# Shaping a minibinder for a BRCT domain of SLF1

Our target is a BRCT domain from human SMC5-SMC6 complex localization factor protein 1, or SLF1.

Here is its sequence: GAPGAFHRWKVVLLVRTDKRSDSLIRVLEAGKANVILPKSSPSGITHVIASNARIKAEKEKDNFKAPFYPIQYLGDFL

And here is our starting minibinder, 83 residues long: SDDDDEDIDDLKFIARVFKKDPDKYPPLILSALKKIVIVFLDEVEGVLSEKAINAMRNALKNGDYKKVEKILRAIAAAIRARQ

Modelled complex:
């Protein structure tokens, strides 16, 4: 009976394909996260989850004020 | 390509997840992880033989997650080799 592996997460997901993003969203929502579309104005973001290849470039853009984590980070909460 | 690099990263992530103890994951999360594997099988059809694809389907059905991990790592290696 845990409250969910990703309980209270507000996540921006930065991955390449629609099918892969849909599948990862299902994992996150099954763990009770709220997944938010990547826009320049989202507020209250707690996590940015991205492919390893994108993290440096996305950090340099500075569009999000939440910690960046690779997809593998999700495994720490499973 | 950039697409191949992201595929390899995603495959490595899912392989690590199946290397742990998937029977201890919440059922909805395990179900979602299995769906990710099916998406990869559809997208990399030309990388694996029909026999290997069937082995993956059977491993998922039977809960043979050690075999799922091994096949996922083989797919990642095959994608890297074709670059």

The site includes a basic stretch of the target around R16, K19 and R20, a helical surface running on to G31, a patch from S51 to A53, and a segment from P70 to L78. The binder meets it with its first two helices and the loop between them.

Every structure and binding effect we discuss is inferred by computation, and none is measured. We compare each variant with the best design so far, which we call the template.

## Around the connecting loop

We begin with D9S and Y25M. The backbone of binder D9 hydrogen-bonds to target Q72, while binder Y25 rests on target L78. Predicted affinity is about the same, so we keep neither change. The serine only grazes target I71, and the methionine finds no stable partner. New contacts between binder D2 and target R16 may offset the losses.

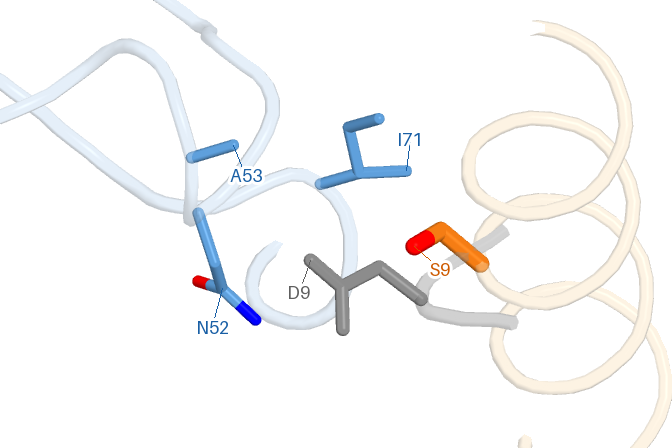
D9S near target N52, A53 and I71, with the old side chain gray, the new one orange and the target's residues blue. Here and below, any dashes link polar atoms that lie close in one sampled model; the text goes by what most predictions agree on, which may be fewer bonds.

What about Y25W alone, enlarging the ring that lies against target L78? The calculation shows no real preference, and the template stays. This variant cannot be placed reliably on the target, so we have no contacts to interpret.

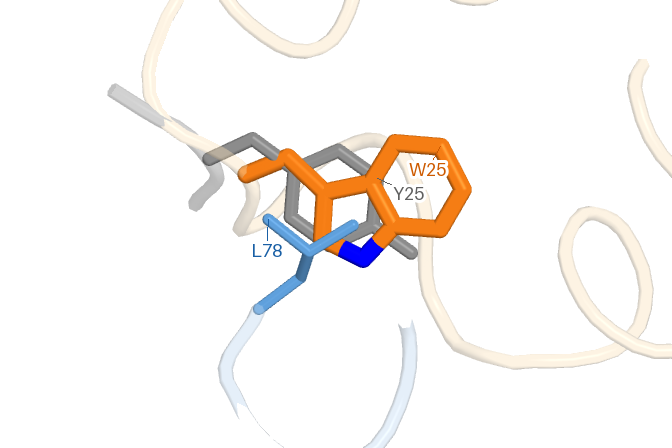
Y25W beside target L78.

## Helix 2 and its facing surface

L28K replaces a leucine that just brushes target A30. Predicted affinity is slightly higher, and the lysine joins the template. It touches that alanine just as lightly, while farther along, binder D42 gains a salt bridge to target K19. Lysine may suit this edge position better, but the local contacts don't explain the gain.

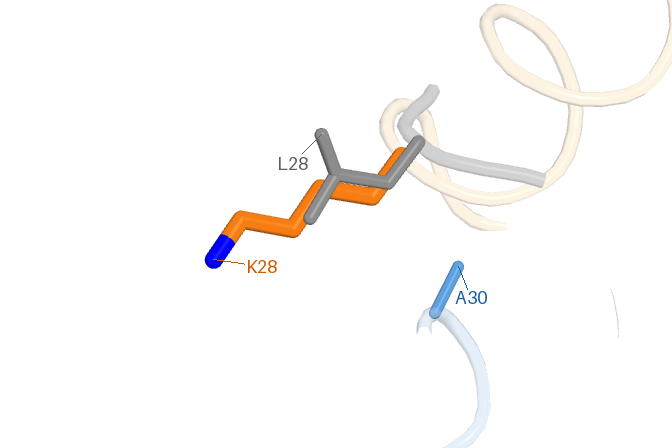
L28K next to target A30.

Now take I29V with I36L. Binder I29 sits against target A30, G31 and L78, and binder I36 against target S23, L24 and V27. The calculation strongly favors the pair, and we carry both forward. Yet the valine keeps only target A30, and the leucine only target S23 and L24. Binder V17 now reaches target L78, so perhaps the helices settle into a better fit.

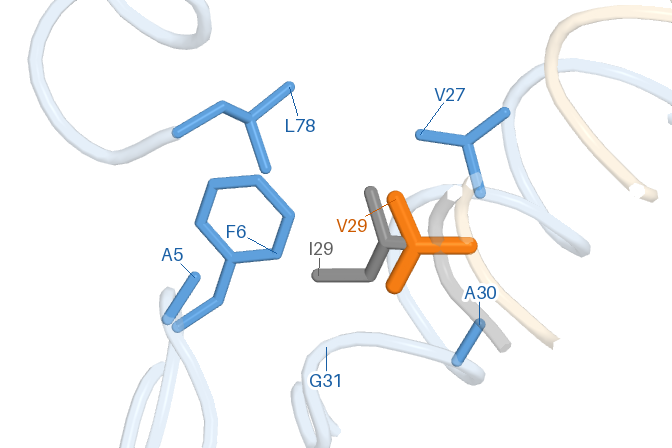
I29V among target residues including V27, A30, G31 and L78.

V29I then restores isoleucine where valine contacts target A30. Predicted affinity is higher, and this becomes the template. The extra carbon recovers target G31 and L78, which probably accounts for the gain. Notice that I36L is now all that remains of the previous pair, so it earns the credit there. Leucine branches farther from the backbone than isoleucine, and that shape may fit the opposing helix better.

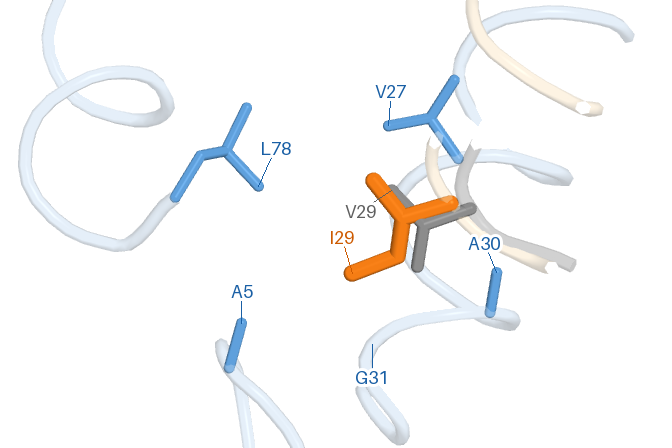
V29I with target V27, A30, G31 and L78.

V39D puts a charge in place of a valine that leans on target K19. The calculation slightly favors it, and we keep it. The aspartate preserves that contact, hydrogen-bonds to target S23 and forms a salt bridge with target R26. An acid plausibly complements this basic neighborhood.

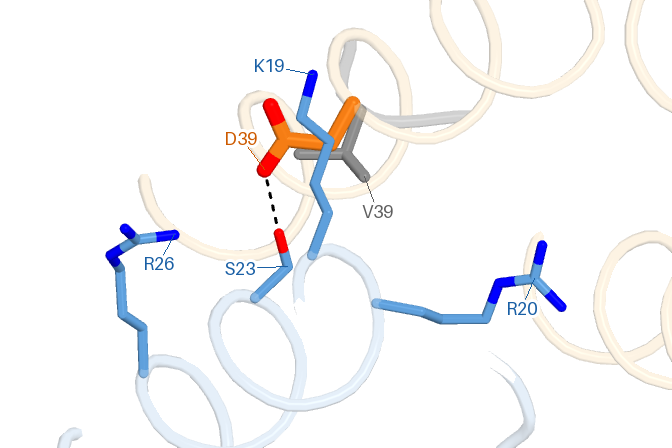
V39D amid target K19, R20, S23 and R26.

## The middle of helix 1

Next come D10T and R16K. Binder D10 forms a salt bridge with target R20 and a hydrogen bond with target S51, while the binder's own R16 has no lasting contact. Predicted affinity is slightly higher, and both enter the template. The threonine hydrogen-bonds to target R20. The lysine bonds to the backbone of target Q72, lies against G75 and pairs with the charge of D76. Binder D5 also gains hydrogen bonds across target S51 to A53. These polar links may explain the gain, though we can't assign it to either change.

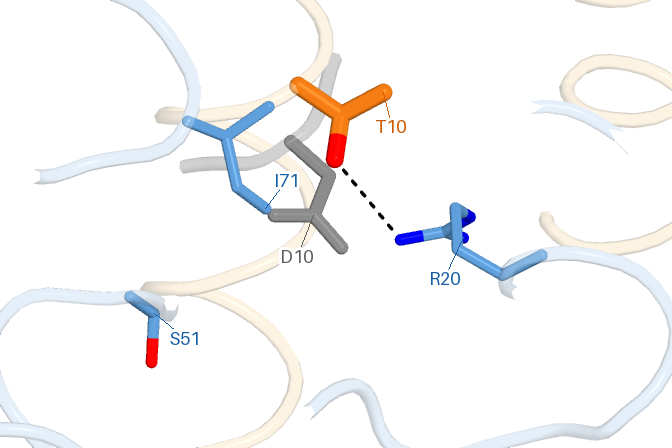
D10T near target R20, S51 and I71.

## The margins of helix 2

V44Q makes a polar residue of a valine that has no consistent target contact. Predicted affinity hardly moves, so valine stays. The glutamine only skims target R20, which suggests a position too peripheral to add much.

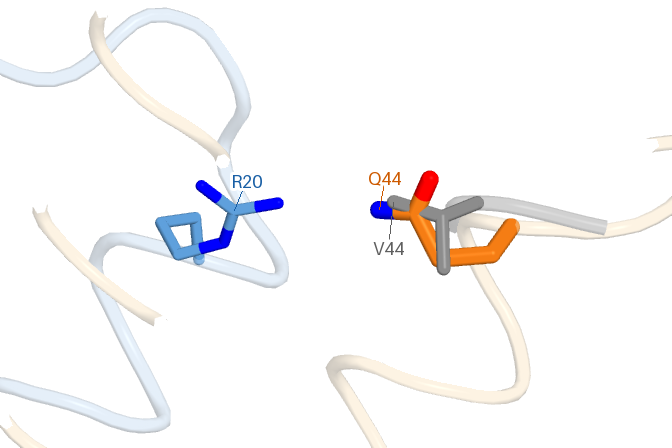
V44Q alongside target R20.

K35Q removes a positive charge that sits near another, target R26. The calculation rates the two designs about equally, and we retain lysine. The glutamine makes only glancing contact with that arginine. Perhaps the repulsion is mild to begin with, since long, flexible side chains can turn away from each other.

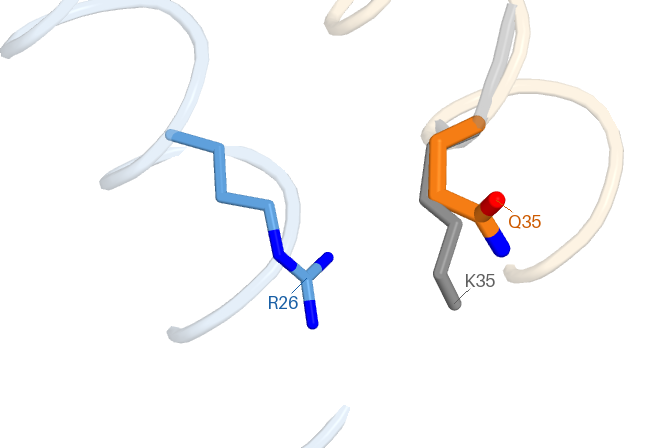
K35Q opposite target R26.

## Across the two contact helices

D9E lengthens an acid that nestles against target P70 and I71 and bonds to the backbone of I71 and Q72. This variant is slightly disfavored by the calculation and is set aside. The glutamate moves over to target S51 and N52, and binder D5 loses its hydrogen bonds to them. The longer side chain seems to compete with its neighbor.

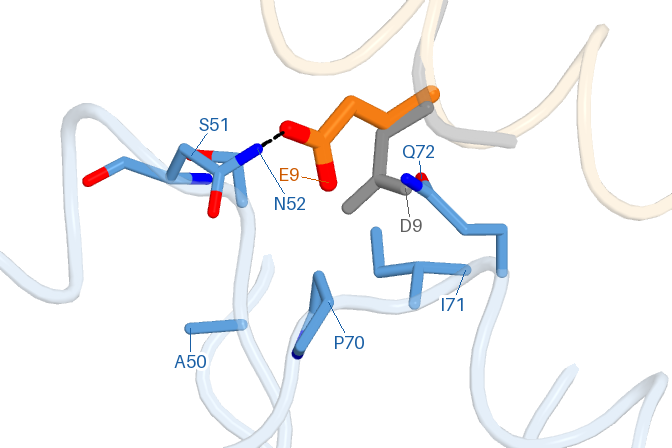
D9E with target A50 to N52 and P70 to Q72.

Consider K12E with I29T. Binder K12 lies on target Q72, and binder I29 on target A30 and L78. Predicted affinity is essentially unchanged, and the template stands. The glutamate still meets target Q72, while the threonine has only faint contacts. Given the valine result we might expect a cost, so the charge reversal could be compensating, but the pair cannot tell us.

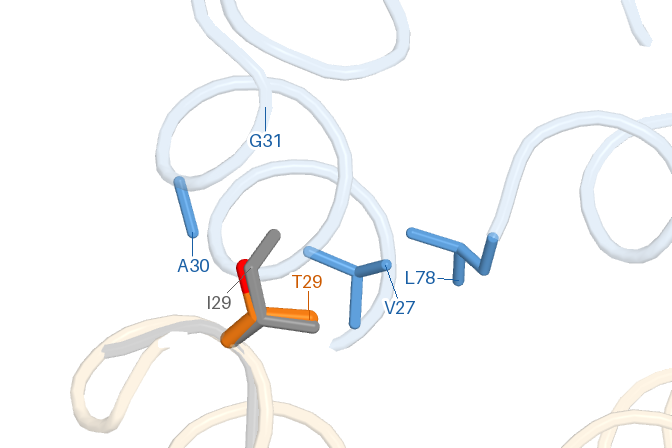
I29T facing target V27, A30, G31 and L78.

Another pair is K20M and E43W. Binder K20 bonds to the backbone of target G75 and L78. Binder E43 hydrogen-bonds to target T17 and forms a salt bridge with target R20. Here predicted affinity is lower, and we take neither. The methionine loses hold of the target, and the tryptophan lies against target R20 and L24. Its bulk apparently fails to repay the lost polar bonds, though either change could be responsible.

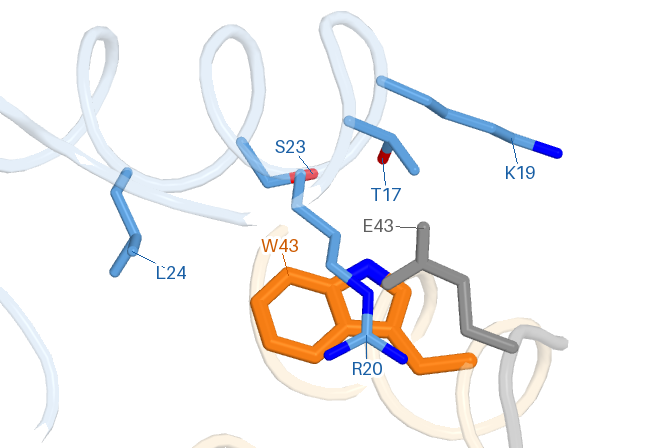
E43W among target T17, K19, R20, S23 and L24.

## The acidic start of helix 1, and positions beyond

E6W puts a large aromatic ring in place of a well-connected glutamate. Binder E6 touches target V15, R16 and S51, bonds to the backbone of target R16 and pairs with target R20. The calculation strongly disfavors the variant, so glutamate stays. The tryptophan finds plenty to touch, including target V15, L24 and I71, but cannot reproduce the acid's bonds. Binder D5 also loses hydrogen bonds, suggesting a wider disturbance of the polar network.

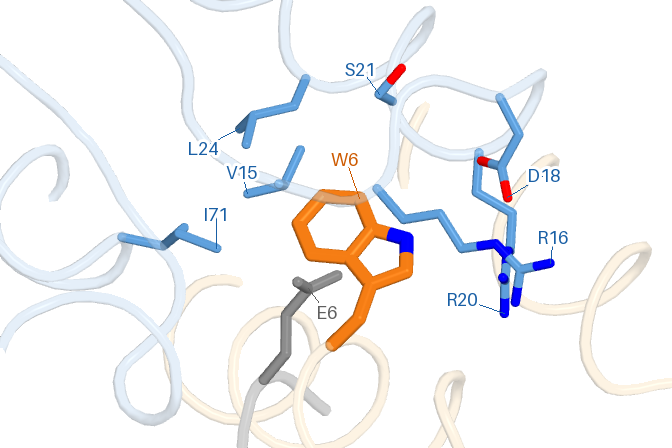
E6W with target residues including V15, R16, R20, L24 and I71.

Now we combine D5E and K28A. Binder D5 bonds to target S51 and the backbone of N52 and A53, whereas binder K28 scarcely reaches target A30. Predicted affinity is lower, and both are dropped. The alanine remains a marginal contact, but the glutamate makes no sustained contact at all. That points toward a need for the shorter acid, although neither change is tested alone.

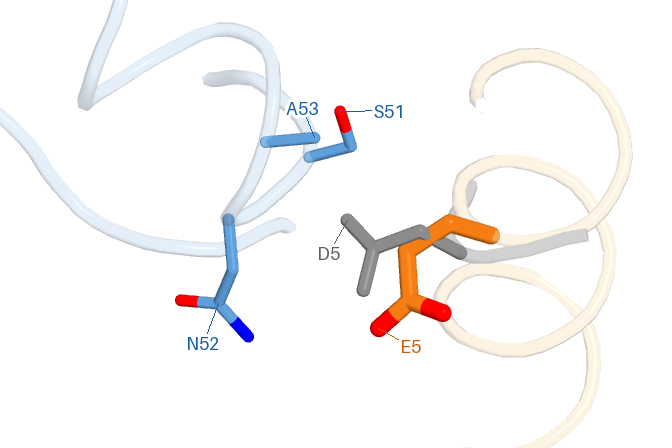
D5E beside target S51, N52 and A53.

Over in binder helix 4, L72A trims a leucine with no regular contact with the target. The calculation favors it, and it becomes part of the template. The alanine doesn't engage the target either, and binder D42 loses its salt bridge to target K19. A shift in the binder's internal packing is conceivable, but the contacts leave this result unexplained.

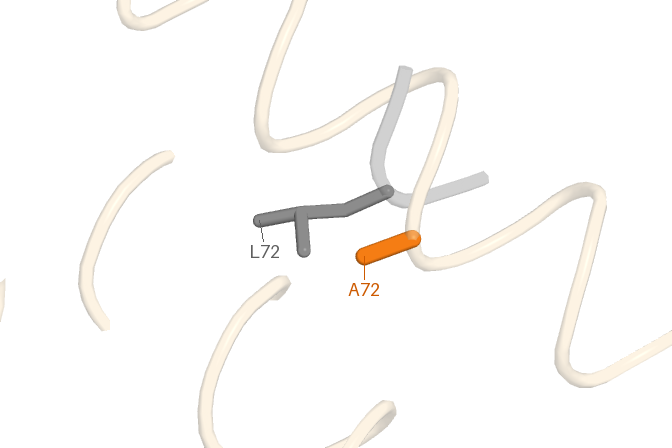
L72A, with no target residue close enough to draw.

E6I with K20Y changes both the glutamate that bonds to target R16 and R20 and the lysine that bonds to the backbone of target G75 and L78. Predicted affinity is far lower, and the template is retained. The isoleucine bonds to target R16 only through its own backbone, and the tyrosine finds no settled partner. We can't divide the cost, but it fits the earlier losses on removing these charges.

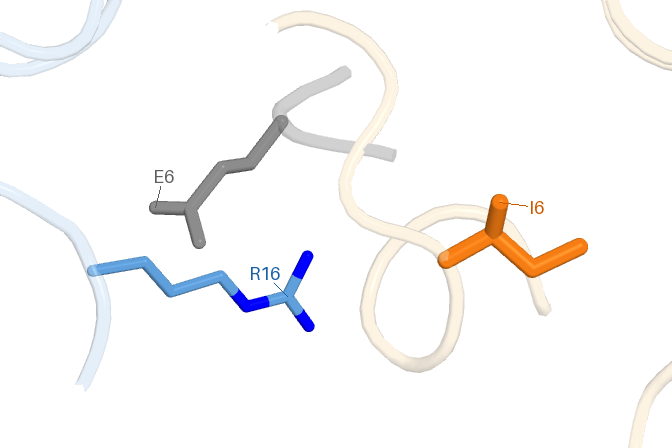
E6I near target R16, with the old binder laid onto the new pose.

T10A removes the hydroxyl that hydrogen-bonds to target R20. The calculation is indifferent, and threonine remains. The alanine sits at the fringe of target R20 and I71, while binder E6 gains contact with that arginine. The threonine's bond appears dispensable, perhaps because binder acids already engage the same partner.

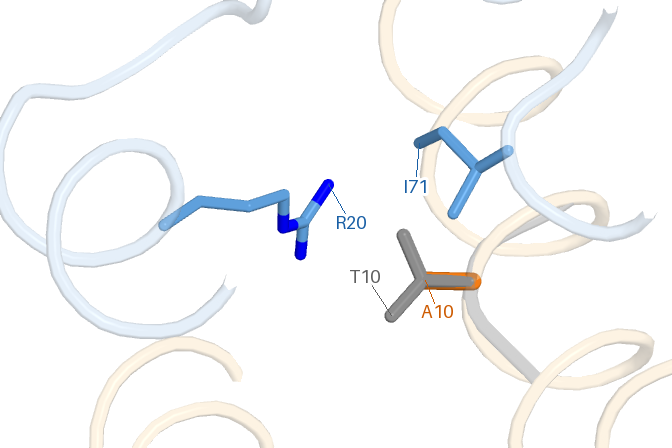
T10A close to target R20 and I71.

D5T offers a short, neutral side chain in place of the aspartate bonded to target S51, N52 and A53. Predicted affinity holds about level, and we keep aspartate. The threonine rests against target N52 and A53, and binder D9 picks up hydrogen bonds to target N52. So a compact shape may matter more here than the charge.

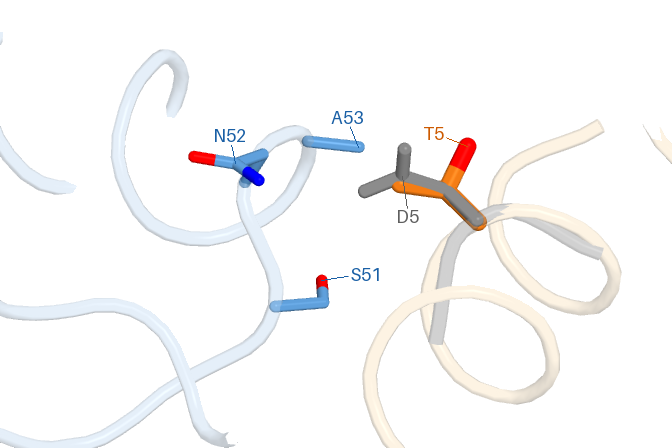
D5T with target S51, N52 and A53.

## What this target wants

The best design overall carries D10T, R16K, L28K, I36L, V39D and L72A. Its predicted affinity is far higher than that of the start, and its interface is modelled with confidence.

Here is its sequence: SDDDDEDIDTLKFIAKVFKKDPDKYPPKILSALKKLVIDFLDEVEGVLSEKAINAMRNALKNGDYKKVEKIARAIAAAIRARQ

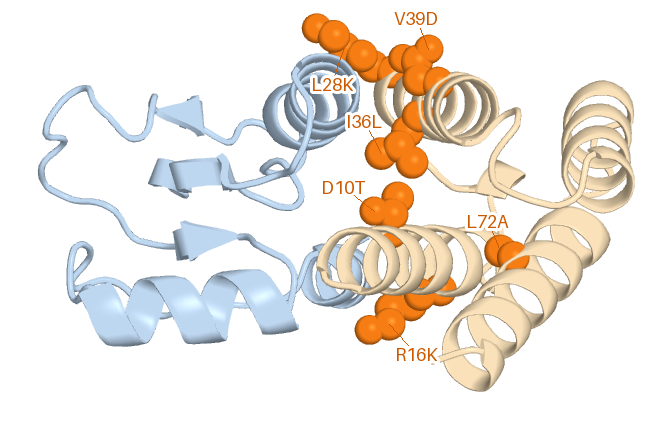
The whole final complex, with the target pale blue, the binder pale orange and the side chains that differ from the start as orange spheres.

On binder helix 2, the predictions favor closely fitted hydrophobic side chains, above all leucine at 36 against target S23 and L24, and isoleucine over valine at 29. Toward the target's basic stretch they favor acids, with binder E6 the clearest case, supported by D39 and probably E43. Short side chains appear to suit binder positions 5 and 9. Binder lysines at 16 and 20 reach the target's Q72 to L78 segment, though their evidence comes from paired changes. Away from the interface, alanine is favored over leucine at binder position 72.

The calculations tolerate the substitutions tried at binder positions 10, 25, 35 and 44. What they advise against is lengthening binder D5 or D9 to glutamate, and trading the charged contacts of binder K20, E43 and especially E6 for hydrophobic bulk.